A binder for this site on the signal recognition particle 19 kDa protein of a Thermoplasmata archaeon must accommodate hydrophobic side chains interspersed with charged ones, across both helices and loops. Burying the former releases ordered water, whereas covering the latter carries a cost unless new polar partners are supplied. The binder considered here is a 117-residue nanobody, numbered sequentially rather than by an antibody scheme. All structures and effects come from calculation, not experiment.

Target sequence: MVGARDGYFILYPQYFDSRISRGEGRRVPREMAVKRPNAIDVFHAAQTAGFDPELDPDSHHPAFWFHKAGRVLISIDNVDGTKAGLIRVIARYMKK

Starting nanobody: QVQLQESGGGLVQAGGSLRLSCAASGSTLNDYVVGWYRQAPGKQRELVAVIYEGFTNKADSVKGRFTISRDNAKNTVYLQMDSLRPEDTAVYYCNALHILDPDGDYWGQGTQVTVSS

Predicted structure:
Amino acid sequence: MVGARDGYFILYPQYFDSRISRGEGRRVPREMAVKRPNAIDVFHAAQTAGFDPELDPDSHHPAFWFHKAGRVLISIDNVDGTKAGLIRVIARYMKK
Amino acid sequence: QVQLQESGGGLVQAGGSLRLSCAASGSTLNDYVVGWYRQAPGKQRELVAVIYEGFTNKADSVKGRFTISRDNAKNTVYLQMDSLRPEDTAVYYCNALHILDPDGDYWGQGTQVTVSS
């Protein structure tokens, strides 16, 4: 995990976007993804799944530096597992 | 389709421990996000803990006291509850959300946990 103080997993909407390739930033299989996700969608899914998310609406994914789509922060202190597992759980709650 | 059977509830004194089991049949839990929820009388159902593969999450109110785990060979998810408090008294429910199918949302019938002072 992050070795300093409070660490966060950073989640970008592109991780969950069925319209883009893995090379463009998708991090779940297409069947787990959704159309046109935004940071608010990710935030709500994380809340519903019991995480304590923080919304950062003015940031952008490094691979899409020209798209300011926002991001969600989830404290590592509240999560026991990998970022990949977290992403898949949030993807499932985005489909509700 | 998956069918869920909770067990392991009962009456216990404050400071004690219980282990709840959620046994699944009809389908493997490998493809599900499994959660424990609880509902005390007059209150809304609340999330207690979630497990998917090796990933887990827990509500703040039970952090450090409850542990969720999975035994894939037995197709069973457990909730180990330690240092129990009277406010943990509730009906505990197992929920399974199929990772791909949005309609795949299944619940057990619940098991009562009562913690006396």

In the starting model, the binder's CDR2 covers target F51, the loop around D80 and the helical residues G85 to V89, with binder E53 forming a salt bridge to target R88. CDR3 meets target R92 and Y93 and extends to E31 and M32. Each variant carries one binder substitution and is compared with the baseline, the best design up to that point.

The first variant, L97W, enlarges a CDR3 leucine that rests against target R92 and Y93. Once tryptophan is in the sequence, predicted affinity is far lower. No reliable binding geometry emerges, so new contacts cannot be assigned, but the indole may simply be too large for the space.

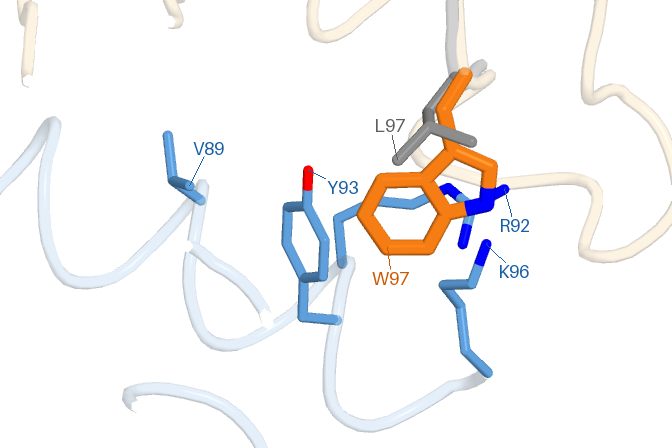
L97W laid onto the earlier design's pose near target V89, R92, Y93 and K96, with the old side chain gray, the new one orange and target residues blue. These views use one predicted model apiece and draw its polar contacts as dashes; some don't hold up in repeat predictions, and the text doesn't count them.

L100G removes the CDR3 side chain that lies against target E31 and M32. The expectation from the model is that binding is essentially unchanged. Glycine keeps no persistent contact with the target, which suggests that the leucine contributes little despite touching it.

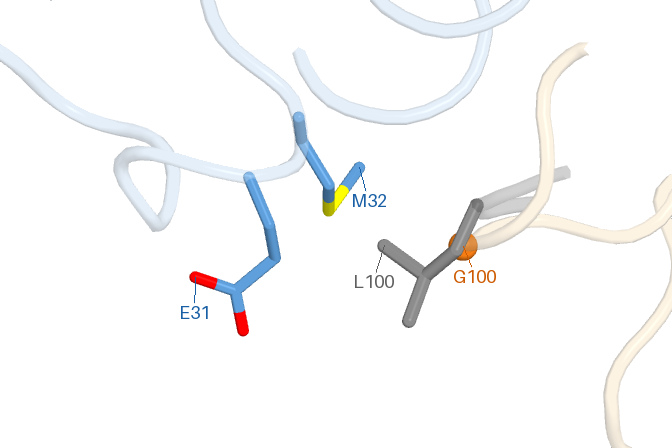
L100G with target E31 and M32.

L100Y places an aromatic ring at the same position beside target E31 and M32. In the computational screen, it is predicted to leave binding about the same. Tyrosine touches both residues, while the backbone hydrogen bond from binder D101 to target R92 disappears. Position 100 appears indifferent to size, and leucine stays.

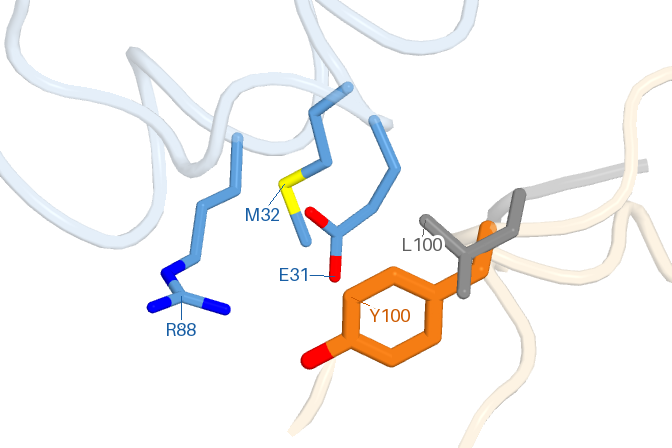
L100Y with target E31, M32 and R88.

In CDR2, Y52Q exchanges a ring lying against target R88 and V89 for a flexible amide. On evaluation, this binder is predicted to bind more weakly than the baseline. Its placement on the target is uncertain. A plausible explanation is that glutamine cannot replace the broad face that tyrosine offers to the arginine and valine.

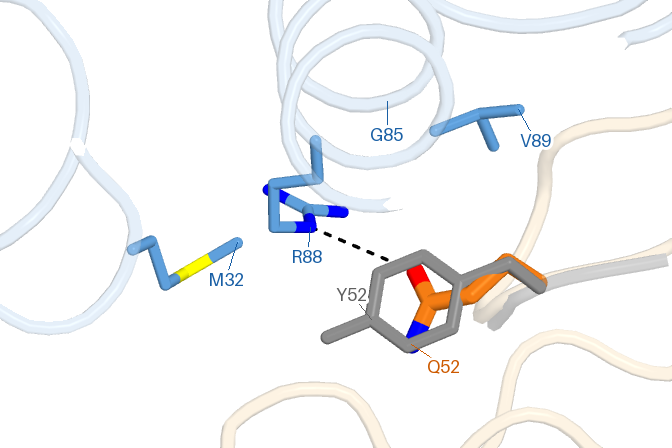
Y52Q with target M32, G85, R88 and V89.

T56G strips the side chain from a CDR2 residue whose backbone hydrogen-bonds to that of target D80. The variant's computed affinity seems the same as the baseline's. The bond survives, as befits a main-chain interaction. Binder I99 gains contact with target R88, and binder K63 loses its hydrogen bond to the target D77 backbone. Threonine is retained.

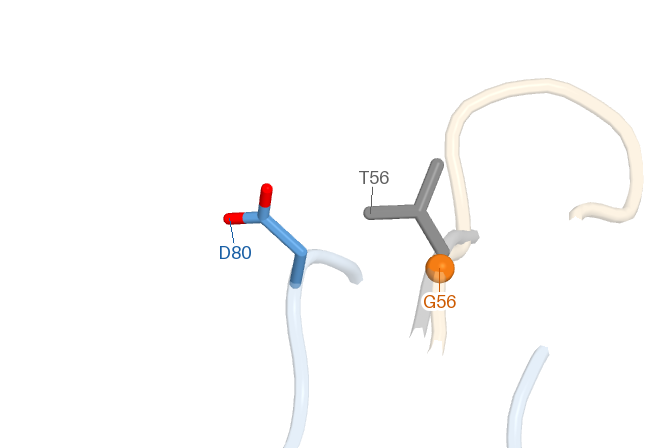
T56G with target D80.

G54S adds a small polar side chain to a CDR2 glycine that only grazes target D80 and G81. Introduced into the baseline, it produces a predicted gain in binding. Serine itself scarcely reaches D80, but binder K58 now forms a backbone hydrogen bond with the main chain of target N78, and binder L47 meets target G50. The bond from binder K63 to target D77 is lost. The benefit is probably indirect, perhaps from restricting a flexible loop, and G54S enters the baseline.

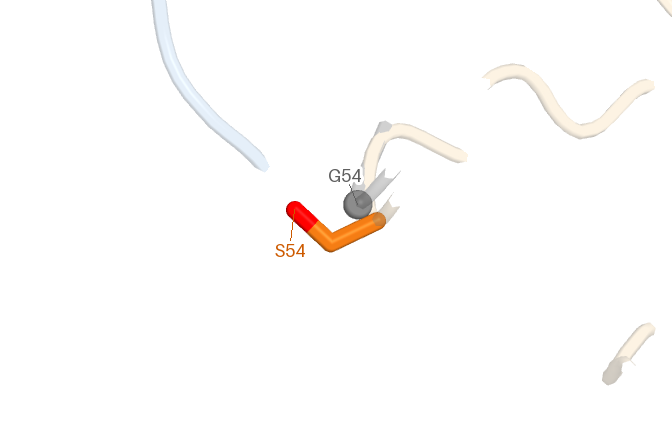
G54S, with no target residue near enough to be drawn.

T56I puts a larger, wholly nonpolar side chain on the residue that pairs with the backbone of target D80. With isoleucine in place, affinity is expected to be lower. The backbone bond persists, although binder I99 loses touch with target M32. Since glycine is tolerated, a missing hydroxyl is an unlikely cause; added hydrophobic bulk may instead sit poorly beside the aspartate.

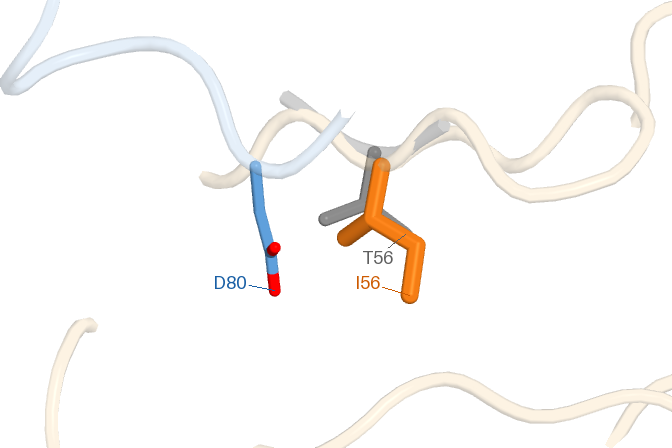
T56I with target D80.

N57F replaces a CDR2 asparagine that hydrogen-bonds to the backbone of target G50 and touches F51. The model's estimate is that this strengthens binding. The new ring gives up the hydrogen bond and lies across target G50, F51 and N78, while binder F55 loses contact with target F51 and G81. Broad coverage of this patch apparently outweighs the polar interaction. The baseline becomes G54S/N57F.

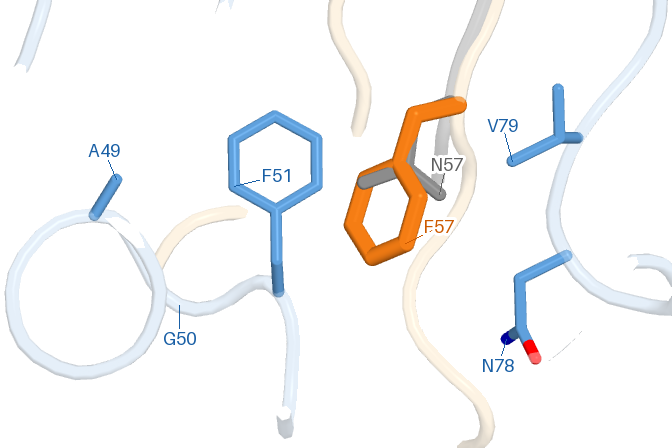
N57F with target A49, G50, F51, N78 and V79.

F57V reduces that ring, in contact with target G50, F51 and N78, to a short branched group. The screen predicts weaker binding. Valine touches target F51, N78 and V79 but not G50. Binder F55 regains target F51 and G81, while binder K58 loses a backbone hydrogen bond to target N78. Hydrophobicity alone thus seems insufficient, and the reach and flatness of phenylalanine probably matter.

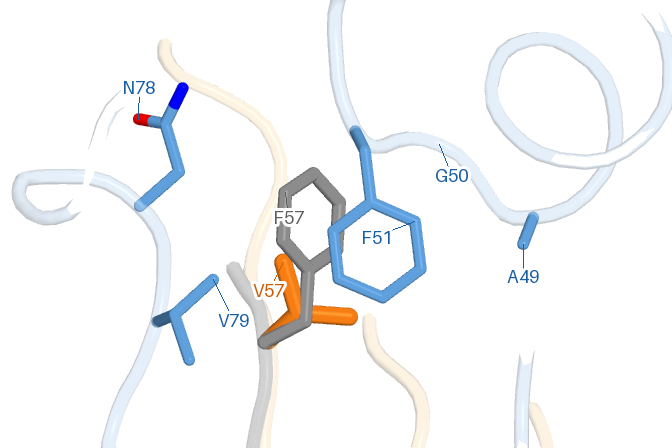
F57V with target A49, G50, F51, N78 and V79.

L100Y is next examined in the G54S/N57F baseline, where the leucine touches only target M32. This binder is calculated to bind about as strongly as the baseline. Tyrosine reaches target E31 as well, yet the extra contact brings no evident benefit, as might be expected at the rim of an interface.

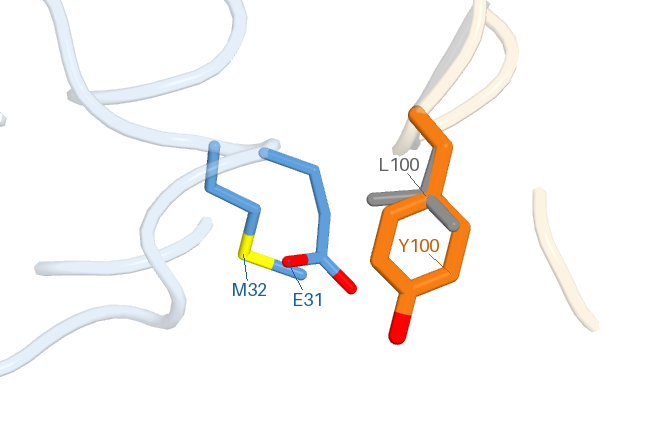
L100Y with target E31 and M32.

S54D introduces a negative charge where serine lightly brushes target D80 and G81. The variant's modelled affinity appears to match the baseline's. Aspartate makes only marginal contact with target D80, G81 and T82, and binder F55 recovers target F51. That an acid is tolerated near D80 supports the inference that position 54 acts through loop shape more than direct contact. Serine remains.

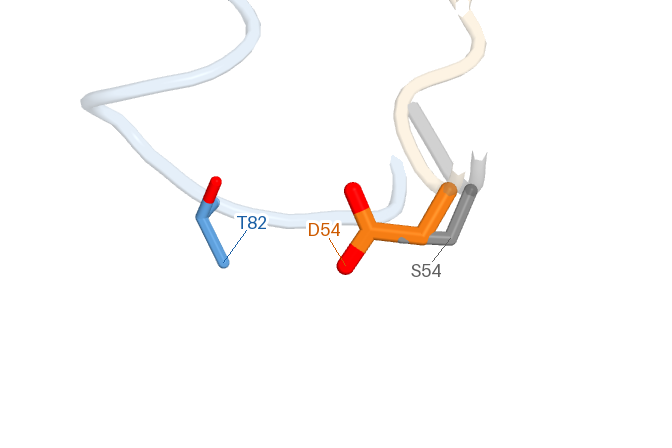
S54D with target T82.

D101N neutralizes a CDR3 residue whose backbone hydrogen-bonds to target R92. Placed in the baseline, it produces no net change in predicted binding. Asparagine preserves the bond, suggesting that the charge adds little even with an arginine nearby.

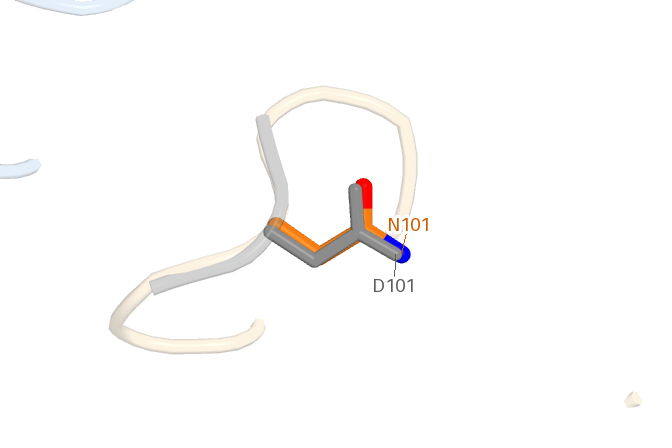
D101N, with no target residue within drawing distance.

P102E replaces the adjacent proline, whose backbone also bonds to target R92, with a flexible acid. Once glutamate is present, computed affinity is essentially unchanged. It keeps the bond and lies against target K95, forming a salt bridge. Such a pair may gain little over hydration of the separate charges, or the loss of proline's rigidity may offset it. The substitution is not kept.

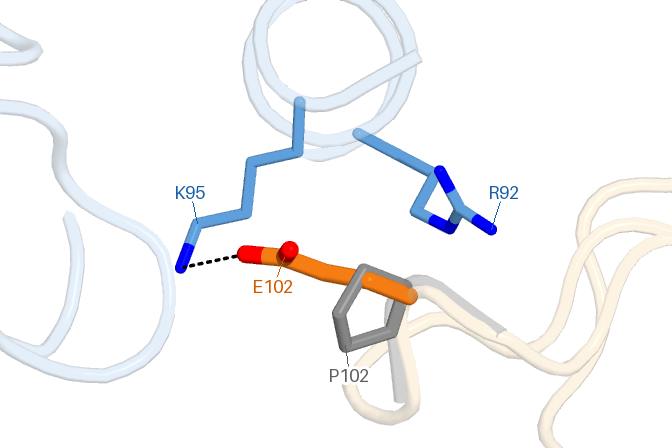
P102E with target R92 and K95.

L97Y sets a phenol in place of the leucine against target R92 and Y93. The prediction is that it greatly weakens binding. Tyrosine touches both residues and hydrogen-bonds to R92, but binder V33 loses target R92, binder L47 loses target A49, and binder Y37 no longer bonds to target Y93. As inferred for tryptophan, the ring probably does not fit, and so displaces the surrounding surface.

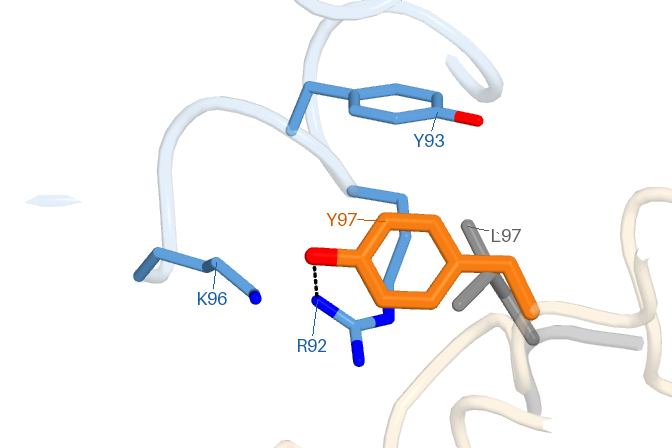
L97Y with target R92, Y93 and K96.

K58H alters a CDR2 residue that hydrogen-bonds to target N78 through its backbone. In the screen, binding is predicted to stay level. Histidine makes the same bonds, consistent with a position whose side chain matters little, and lysine stays.

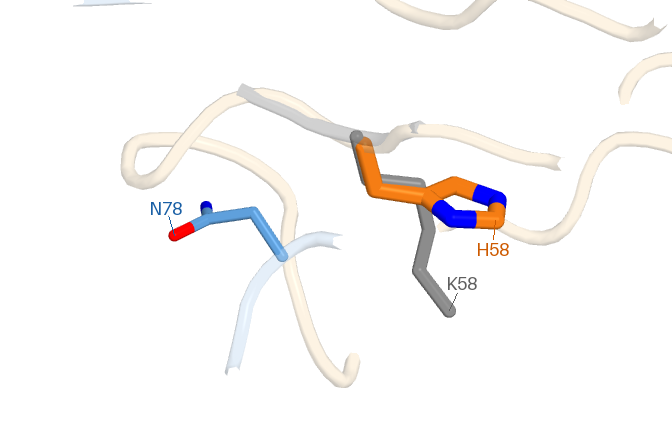
K58H with target N78.

L97Q offers a polar side chain of roughly leucine's size to target R92 and Y93. When evaluated, this binder is predicted to bind more weakly than the baseline. Glutamine touches and hydrogen-bonds to Y93 but leaves R92. Binder V33, Y37 and L47 lose the same contacts as in L97Y, although binder L47 and F55 gain target F51. The position therefore seems to require nonpolar character as well as modest size.

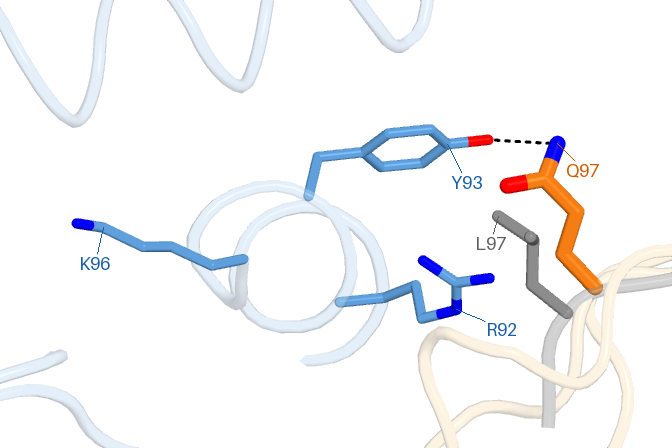
L97Q with target R92, Y93 and K96.

Y52D substitutes a short acid for the ring against target R88 and V89. Relative to the baseline, the variant's predicted affinity is much lower. Aspartate still touches both and forms a salt bridge with R88, while binder P102 loses its backbone bond to target R92. Together with Y52Q, this suggests that polar pairing cannot replace the aromatic surface. A charge beside the valine, next to the acidic binder E53, may add a further penalty.

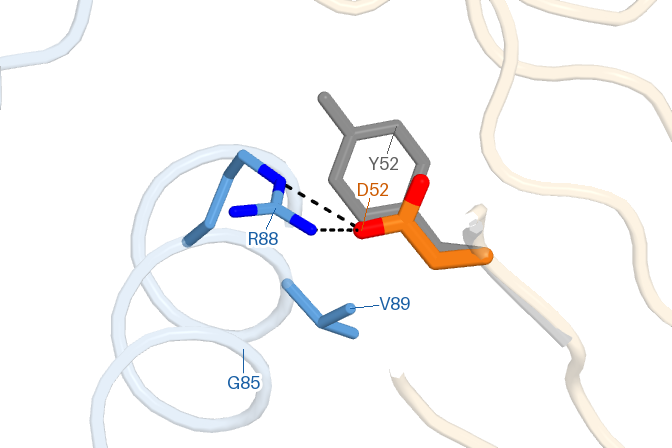
Y52D with target G85, R88 and V89.

V50F enlarges a CDR2 valine that falls almost short of target V89 and Y93. Introduced into the baseline, it yields a gain in computed binding. Phenylalanine settles against target F51 and V89; binder F55 regains target F51 and G81, and binder F57 reaches target V79. Binder V33 loses target V89 and R92, and the bond between binder Y37 and target Y93 disappears. The ring probably fills underused hydrophobic space well enough to repay these losses, and it is retained.

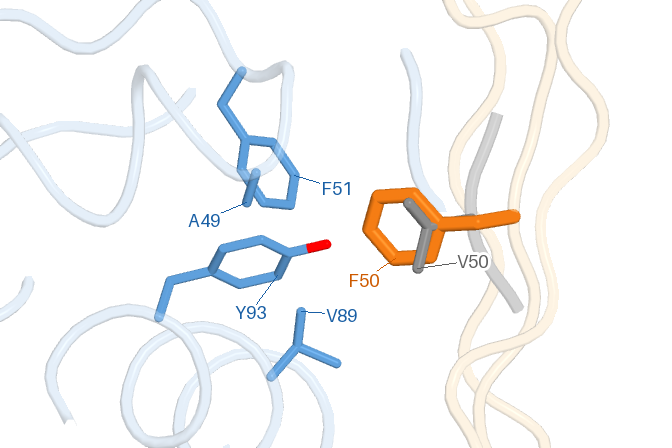
V50F with target A49, F51, V89 and Y93.

The best design overall is V50F/G54S/N57F, which has a confidently modelled interface and is predicted to bind far more strongly than the starting nanobody.

Final nanobody: QVQLQESGGGLVQAGGSLRLSCAASGSTLNDYVVGWYRQAPGKQRELVAFIYESFTFKADSVKGRFTISRDNAKNTVYLQMDSLRPEDTAVYYCNALHILDPDGDYWGQGTQVTVSS

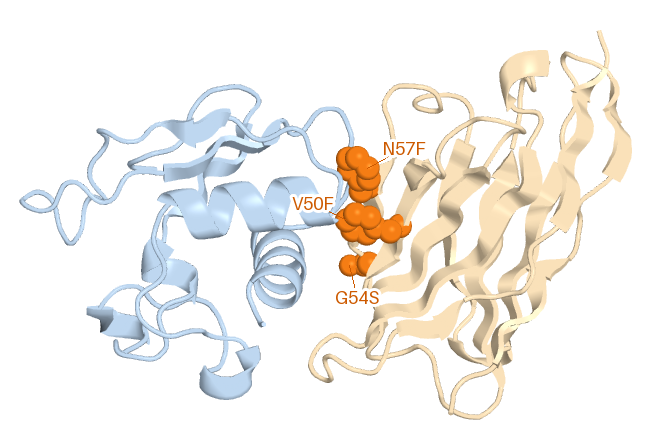
The final complex, with the target pale blue, the binder pale orange and side chains that differ from the start shown as orange spheres.

The predictions favor an aromatic CDR2 surface over the target's hydrophobic patch: phenylalanine at binder position 50 against target F51 and V89, phenylalanine at 57 across target G50, F51, N78 and V79, and tyrosine at 52 against target R88 and V89. Binder F55 and the salt bridge from binder E53 to target R88 complete this surface, although neither is tested by substitution. In CDR3, the preference is for a compact, nonpolar leucine at 97 against target R92 and Y93.

Around these positions, the modelled interface relies on main-chain hydrogen bonds, from binder 56 and 58 to target D80 and N78, and from binder 98 and 101 to target R92. Serine is favored over glycine at binder 54, with aspartate comparable, while 58, 100, 101 and 102 tolerate the changes examined. The predictions argue against aromatic or polar residues at binder 97, glutamine or aspartate at 52, shrinking the ring at 57 and hydrophobic bulk at 56. A new salt bridge or side-chain hydrogen bond does not by itself improve predicted binding here; the target appears chiefly to reward nonpolar side chains matched to the space available.